User: The target is the ribonuclease P protein component from Candidatus Yanofskybacteria: MALPLKNRLKTERDFKNVFRKGKTVSSGLLFCKILQKELAASRFGFIVPARKFPLAVGRNKIKRILSEAVLAELPNIREGWDIIVGLQDKHKNREELIADLVKVLRKAGLIK

The starting binder is a nanobody: EVQLVESGGGLVQAGGSLRLSCVASGITVSGRVMAWYRQPPGNERDWVATITPDFILYADSVKGRFTVSRDNAKNTLYLQMNSLEPEDTATYYCWDFETDIWGQGTLVTVSS

Predicted complex (target, then binder):
């Protein structure tokens, strides 16, 4: 299952804005760059490093796991943010990735 | 200890070129999410470019003139700056997304 279109950080401009103005927060396996926006659904983009995942198909699998985890937590996530989520170059299983997603979002103040 | 050390800054005439280097230690640049930022005199730090395993993003003000690349053998991130303008005058910083570590910066001055 994929995030709804309204919750996807899609355009080059949107990524640029988050890199330009966003704040960095890290916890465990994950780090994120977050940018507060006005009265809008929160949007997520995902970046996976190539060191442990040299093939694009493997990186897309990790992005899909994180996207599904965000979708499951969406009712508990504050609106009004653009978020780029990045994976540290550390090997962890699926369950640890999901747990770390909740932790980094909570540390960032994004959990209701 | 992670360190990022920028070099290659200096005085250059408008229309000229410079290549900045960011030598990393404590991390391997290969496959990482890294960025260049710059701080013009008396102004806030501004985003220049981000390199990921899958894509490279450039600020509109530098697109077509600046190129990010990396040399994995030298563990170095590069910023090739062509067609320099006085507005490009700034201290340039290398940044690593996962560690949130910044270099000390290298000053670029573009004279008209």
């Amino acid at each position: 299952m994929a995030l709804p279109l309204k919750n996807r950080l899609k355009t080059e401009r949107d990524f640029k804005n988050v890199f330009r103005k966003g704040k960095t927060v890290s916890s465990g396996l994950l780090f994120c760059k977050i940018l507060q926006k006005e009265l809008a659904a929160s949007r997520f983009g995902f970046i996976v490093p190539a060191r442990k995942f040299p093939l694009a198909v493997g990186r897309n699998k990790i992005k899909r796991i994180l996207s599904e985890a965000v979708l499951a937590e969406l009712p508990n996530i504050r609106e009004g943010w653009d978020i780029i989520v990045g994976l540290q170059d550390k090997h962890k299983n699926r369950e640890e990735l999901i747990a770390d997603l909740v932790k980094v979002l909570r540390k960032a103040g994004l959990i209701k | 200890e992670v360190q990022l050390v920028e070099s290659g800054g200096g005085l250059v005439q408008a229309g000229g070129s410079l290549r900045l280097s960011c030598v990393a230690s404590g991390i391997t640049v290969s496959g990482r999410v890294m960025a260049w930022y710059r701080q013009p005199p008396g102004n806030e730090r501004d985003w220049v470019a981000t390199i990921t395993p899958d894509f490279i993003l450039y600020a509109d003000s530098v697109k077509g003139r600046f190129t990010v690349s990396r040399d994995n053998a030298k563990n170095t991130l590069y910023l090739q700056m062509n067609s320099l303008e006085p507005e490009d005058t700034a201290t340039y910083y290398c940044w690593d997304f996962e560690t949130d570590i910044w270099g000390q910066g290298t000053l670029v001055t573009v004279s008209s």

How does it sit?

Advisor: All structures and outcomes here are computed predictions, not measurements. Numbering runs sequentially along each chain, not by an antibody scheme.

The binder's framework and CDR2 cover the target helix bearing Phe15 and Phe19, while CDR3 lies against target strands around Phe31 and Lys33. CDR1 reaches target Ile47 and Ala50. Binder aspartates form salt bridges with target Lys16, Arg20, Arg59 and Lys63. This design is our first reference, meaning the best so far.

User: Binder Leu57, in CDR2, rests on target Glu12, Phe15 and Phe19. Would aspartate in its place hurt the binder's grip?

Advisor: Yes, it would greatly weaken predicted binding. No reliable pose emerges, probably because burying a charge against aromatic rings is costly.

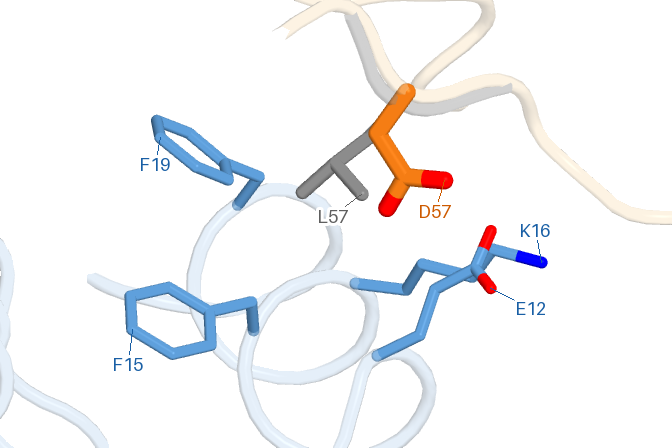
Aspartate (orange) in place of Leu57 (gray), overlaid on the reference pose, with target Glu12, Phe15, Lys16 and Phe19 (blue). Here and below, any dashes link polar atoms that lie close in one sampled model; the description keeps to bonds found in a majority of the models.

User: Imagine phenylalanine in place of CDR2's Thr50, which touches target Phe19. How would affinity compare?

Advisor: Far lower than the reference, as modelled. The binder finds no convincing position, suggesting there is no room for the ring.

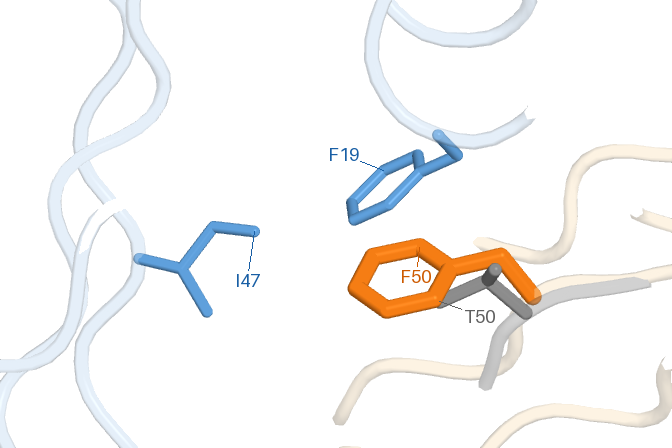
Phenylalanine in place of Thr50, with target Phe19 and Ile47.

User: CDR2's Asp54 pairs with target Arg59 and Lys63, and CDR3's Asp100 touches target Thr24. Give me a call on serine in place of Asp54 plus threonine in place of Asp100: keep, cut, or indifferent?

Advisor: Cut; predicted binding worsens. Thr100 still meets target Thr24, but Ser54 loses both salt bridges. That loss is the likely cause, though neither substitution is tested alone.

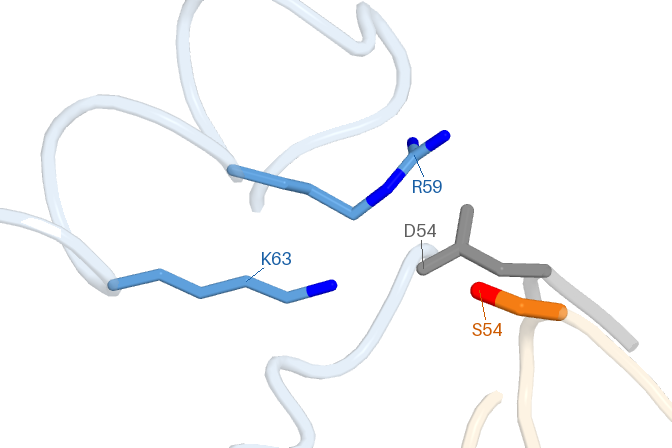
Serine in place of Asp54, with target Arg59 and Lys63.

User: CDR1's Val33 leans on target Ile47. Is threonine in its place harmful or helpful?

Advisor: Helpful, by the prediction, so this variant becomes the reference. Thr33 touches target Ile47 and Phe19. Binder Trp95 also gains that phenylalanine, while binder Phe97 leaves target Cys32. Threonine may suit because it adds a hydroxyl without adding bulk.

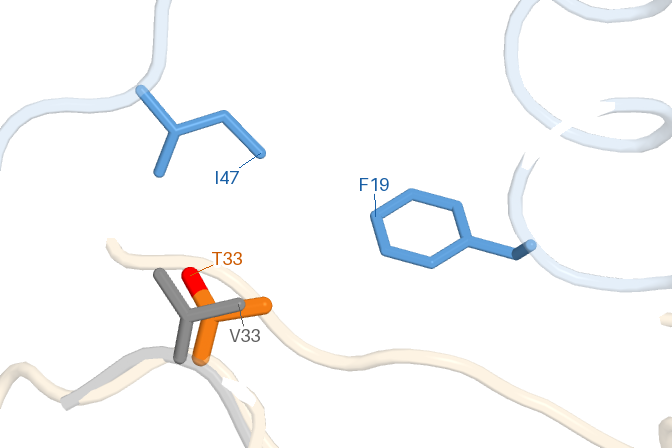
Threonine in place of Val33, with target Phe19 and Ile47.

User: Binder Thr33 meets target Phe19 and Ile47, and CDR3's Phe97 meets target Phe31, Lys33 and Ile84. Which way does affinity move with leucine in place of Thr33 and isoleucine in place of Phe97?

Advisor: Sharply downward in the prediction, with no dependable pose. Crowding at 33 or losing the ring at 97 could be responsible.

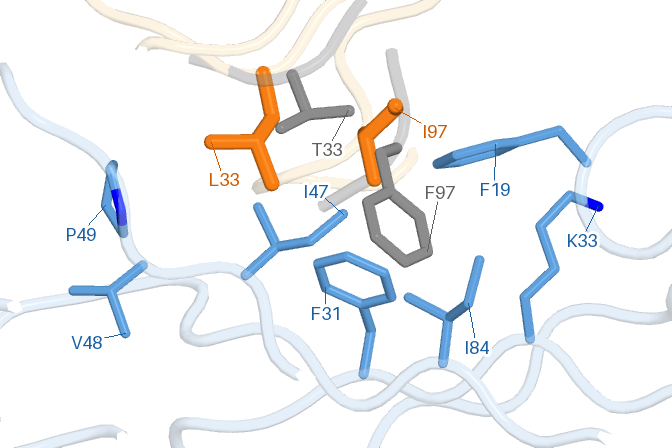
Leucine and isoleucine in place of Thr33 and Phe97, with target Phe19, Phe31, Lys33 and Ile47.

User: CDR2's Phe55 now lies against target Phe15. Would asparagine in its place hurt the grip?

Advisor: Yes, binding is expected to weaken. Asn55 makes no lasting contact, and binder Leu57 loses target Phe15 and Lys16, so the ring may also steady its neighbor.

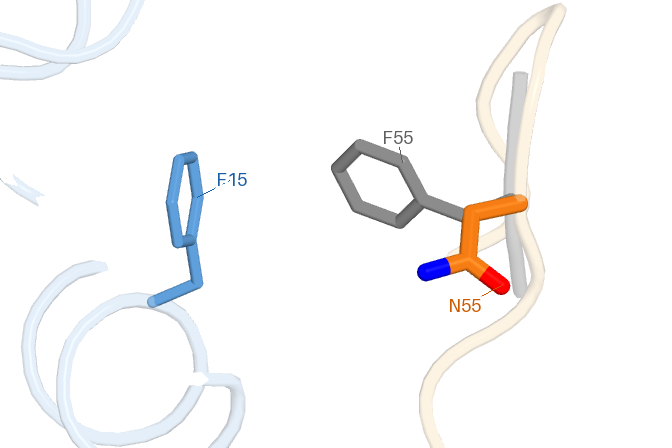
Asparagine in place of Phe55, with target Phe15.

User: CDR1's Gly31 shares a backbone hydrogen bond with target Ala50. Imagine lysine in its place: how would affinity compare?

Advisor: Predicted affinity is much lower, and the pose is uncertain. Such a close backbone approach may leave no space for a long side chain.

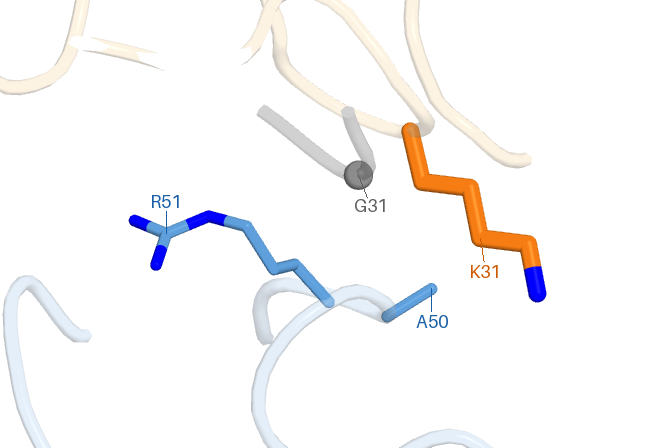
Lysine in place of Gly31, with target Ala50 and Arg51.

User: In CDR2, Asp54 bridges to target Arg59 and Lys63, and Tyr58's backbone hydrogen-bonds to target Lys16. Proline in place of Asp54 with isoleucine in place of Tyr58: keep, cut, or indifferent?

Advisor: Cut; computed binding worsens greatly, without a settled pose. Proline removes the charge and might distort the loop, but this pair alone cannot assign blame.

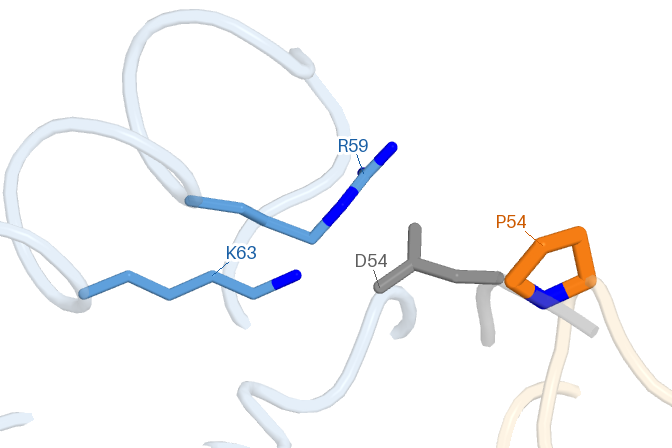
Proline in place of Asp54, with target Arg59 and Lys63.

User: Binder Pro53, beside those salt bridges, nestles against target Pro49, Ala50 and Arg59. Is leucine in place of Pro53 with glycine in place of Asp54 harmful or helpful?

Advisor: Very harmful, as predicted, with no clear docking. Together they may loosen the loop while removing its charge pairing.

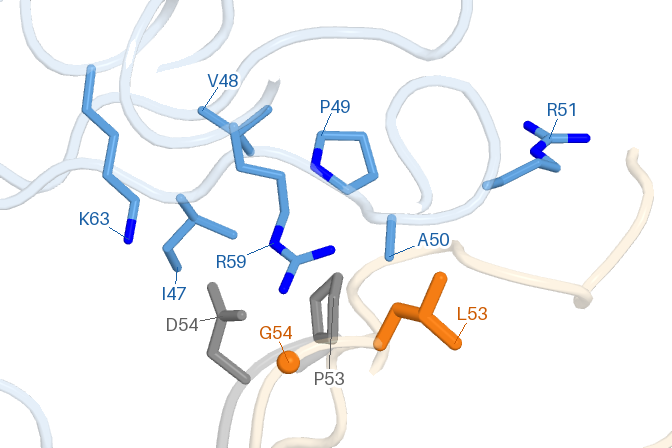
Leucine and glycine in place of Pro53 and Asp54, with target Pro49, Ala50, Arg59 and Lys63.

User: Which way does affinity move with just isoleucine in place of Tyr58, whose backbone bonds to target Lys16?

Advisor: Upward in the prediction, so Ile58 joins Thr33 in the reference. The backbone bond persists, and the contacts don't explain the gain. This points to Pro54 as the trouble in the earlier pair.

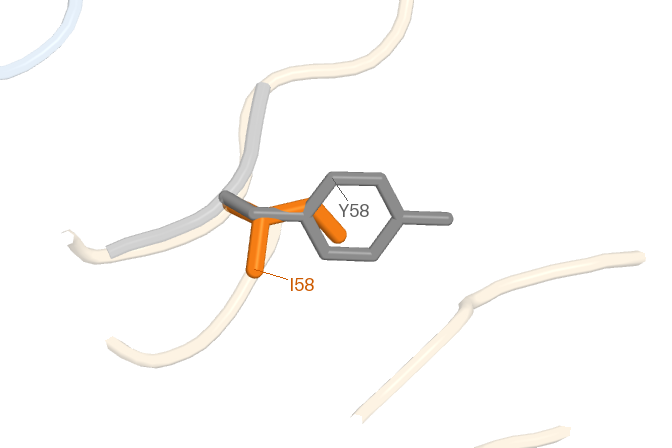
Isoleucine in place of Tyr58, with no target residue near enough to draw.

User: Would leucine alone in place of Thr33, against target Phe19 and Ile47, hurt the grip?

Advisor: Yes, it would severely weaken modelled binding. No trustworthy pose remains even with binder Phe97 intact, so leucine is probably too large.

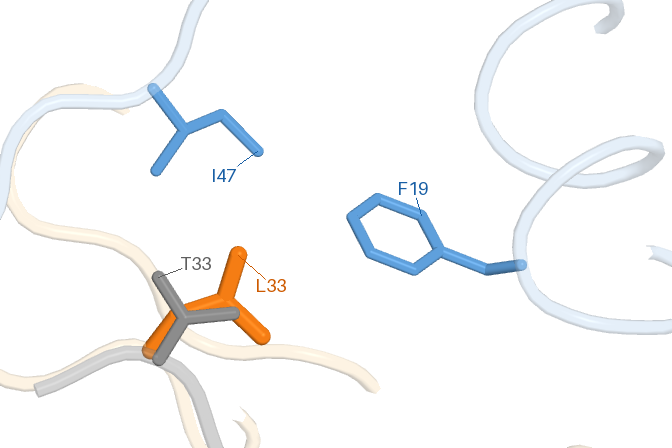
Leucine in place of Thr33, with target Phe19 and Ile47.

User: Imagine arginine in place of Leu57, which now touches target Glu12, Phe15, Lys16 and Phe19. How would affinity compare?

Advisor: Far lower, as computed, with no reliable placement. Like aspartate, arginine seems to suit this largely hydrophobic patch poorly.

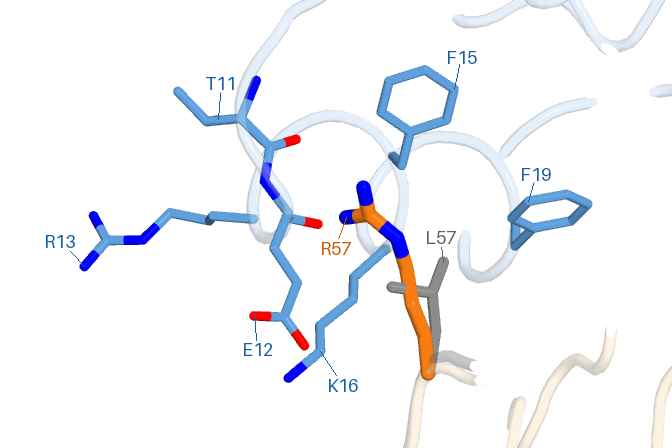
Arginine in place of Leu57, overlaid on the reference pose, with target Glu12, Phe15, Lys16 and Phe19.

User: And tyrosine in place of Leu57, on that same patch: keep, cut, or indifferent?

Advisor: Cut; predicted binding is much worse. Tyrosine keeps leucine's partners, but binder Pro53, Phe55 and Trp95 lose target Arg59, Phe15 and Phe19, respectively. Its bulk may wedge the surfaces apart.

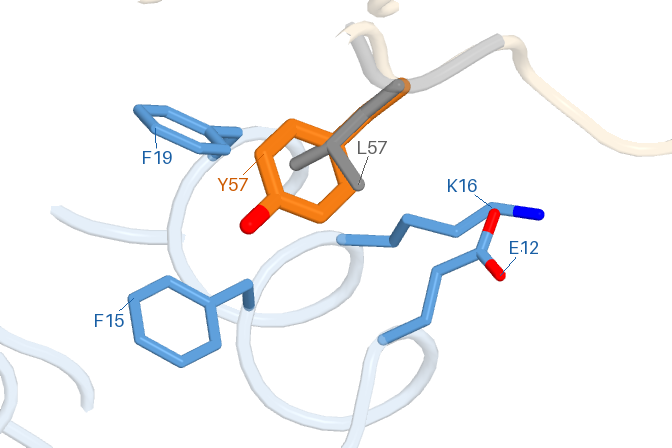
Tyrosine in place of Leu57, with target Glu12, Phe15, Lys16 and Phe19.

User: Binder Phe97 spans target Phe31, Lys33 and Ile84. Is leucine in its place harmful or helpful?

Advisor: Very harmful, the prediction suggests. Leucine retains only target Phe31, and binder Pro53 loses target Arg59. Covering these strands seems to take a broad ring.

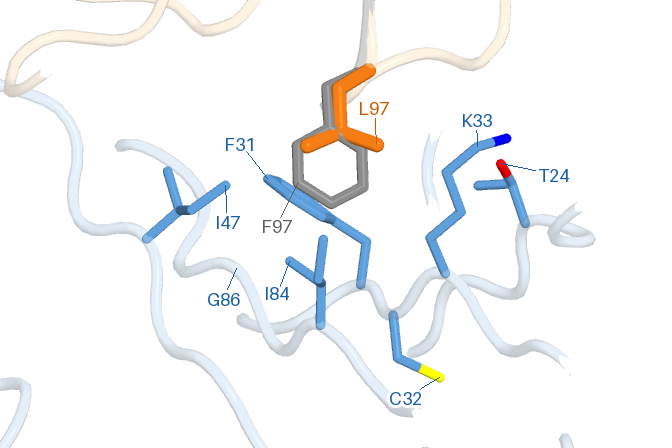
Leucine in place of Phe97, with target Phe31, Lys33 and Ile84.

User: Which way does affinity move with alanine in place of Gly31, the backbone partner of target Ala50?

Advisor: Steeply downward as modelled, leaving no convincing pose. Either even a methyl crowds the target, or the loop needs backbone angles that favor glycine.

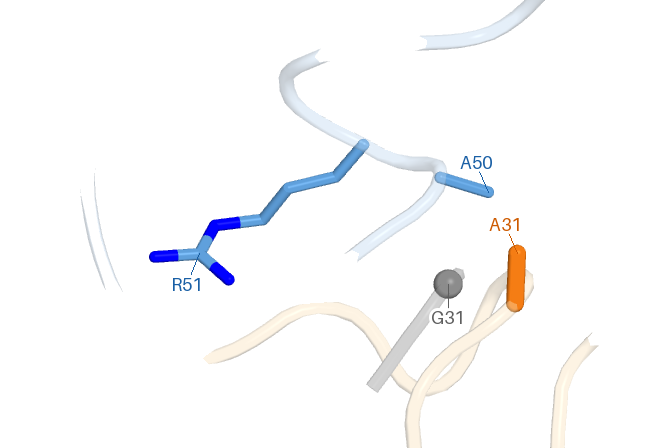
Alanine in place of Gly31, with target Ala50 and Arg51.

User: Would tyrosine in place of Asp100, which rests on target Thr24, hurt the grip?

Advisor: Yes, predicted binding falls a long way. The binder cannot be placed with confidence, perhaps because the ring is too bulky here.

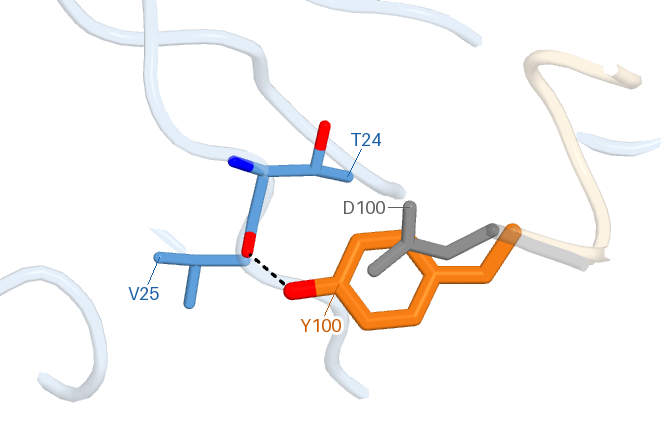
Tyrosine in place of Asp100, with target Thr24 and Val25.

User: Imagine isoleucine in place of Thr33, beside target Phe19 and Ile47. How would affinity compare?

Advisor: It is expected to be far lower. Ile33 keeps target Ile47 but loses Phe19, although binder Thr52 gains target Ile47 and binder Phe97 gains target Thr24. Isoleucine branches like threonine and valine, so size is the likelier problem.

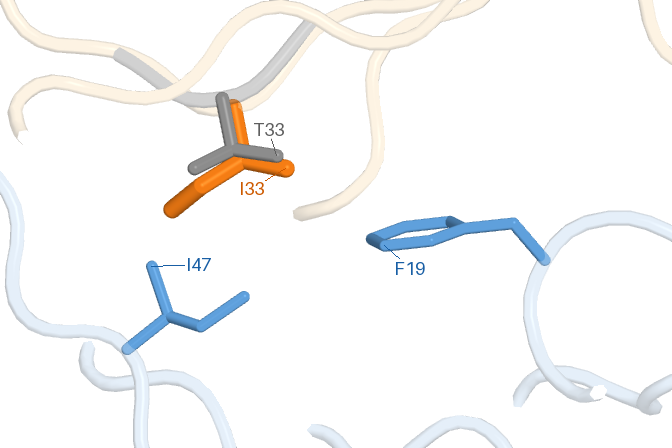
Isoleucine in place of Thr33, with target Phe19 and Ile47.

User: Binder Asp54 pairs with target Arg59 and Lys63, and binder Asp100 touches target Thr24. Glutamate in place of Asp54 with asparagine in place of Asp100: keep, cut, or indifferent?

Advisor: Keep; predicted binding improves, making this the reference. Both positions retain their partners. Binder Thr52 gains target Ile47 and binder Phe97 gains target Cys32, while binder Pro53 loses target Arg59. A longer acid or a neutral amide may ease the fit, but neither can be credited alone.

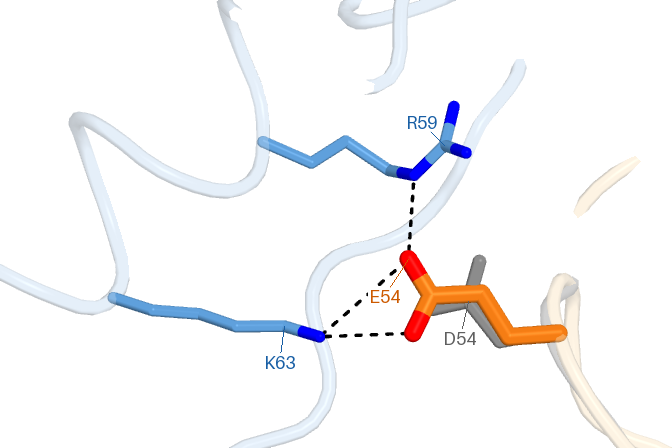
Glutamate in place of Asp54, with target Arg59 and Lys63.

User: Which design is best overall?

Advisor: The one carrying Thr33, Glu54, Ile58 and Asn100: EVQLVESGGGLVQAGGSLRLSCVASGITVSGRTMAWYRQPPGNERDWVATITPEFILIADSVKGRFTVSRDNAKNTLYLQMNSLEPEDTATYYCWDFETNIWGQGTLVTVSS

It is predicted to bind far better than the starting design, with a confidently modelled interface.

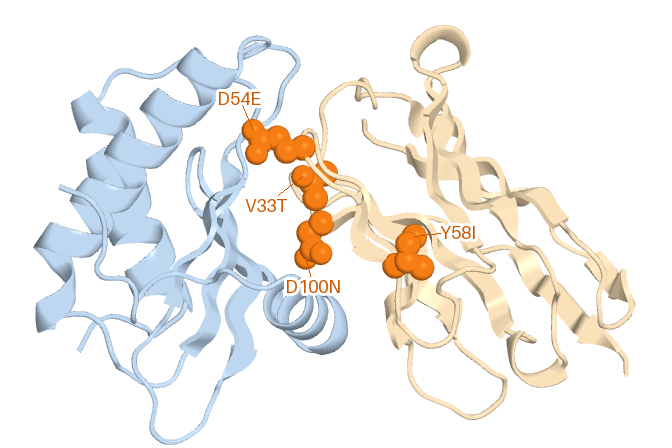
The final complex, with the target pale blue, the binder pale orange and the substituted side chains as orange spheres.

User: What does this target want from a binder?

Advisor: The predictions favor a snug cover over target Phe15 and Phe19: small threonines at binder positions 33 and 50, a ring at 55 and leucine at 57. They also favor glycine at 31 for the backbone bond to target Ala50, phenylalanine at 97 across the target's strands, and an acid at 54 facing target Arg59 and Lys63. Isoleucine beats tyrosine at 58, and glutamate at 54 does well together with asparagine at 100.

Binder Trp47 and Trp95 on target Phe19, and the salt bridges from binder Asp46 and Asp60, complete the cover of that helix, though no variant tests them.

The predictions argue against extra bulk at 31, 33, 50, 57 or 100, charge at 57, losing the ring at 55 or 97 and, on the evidence of paired substitutions only, removing the acid at 54.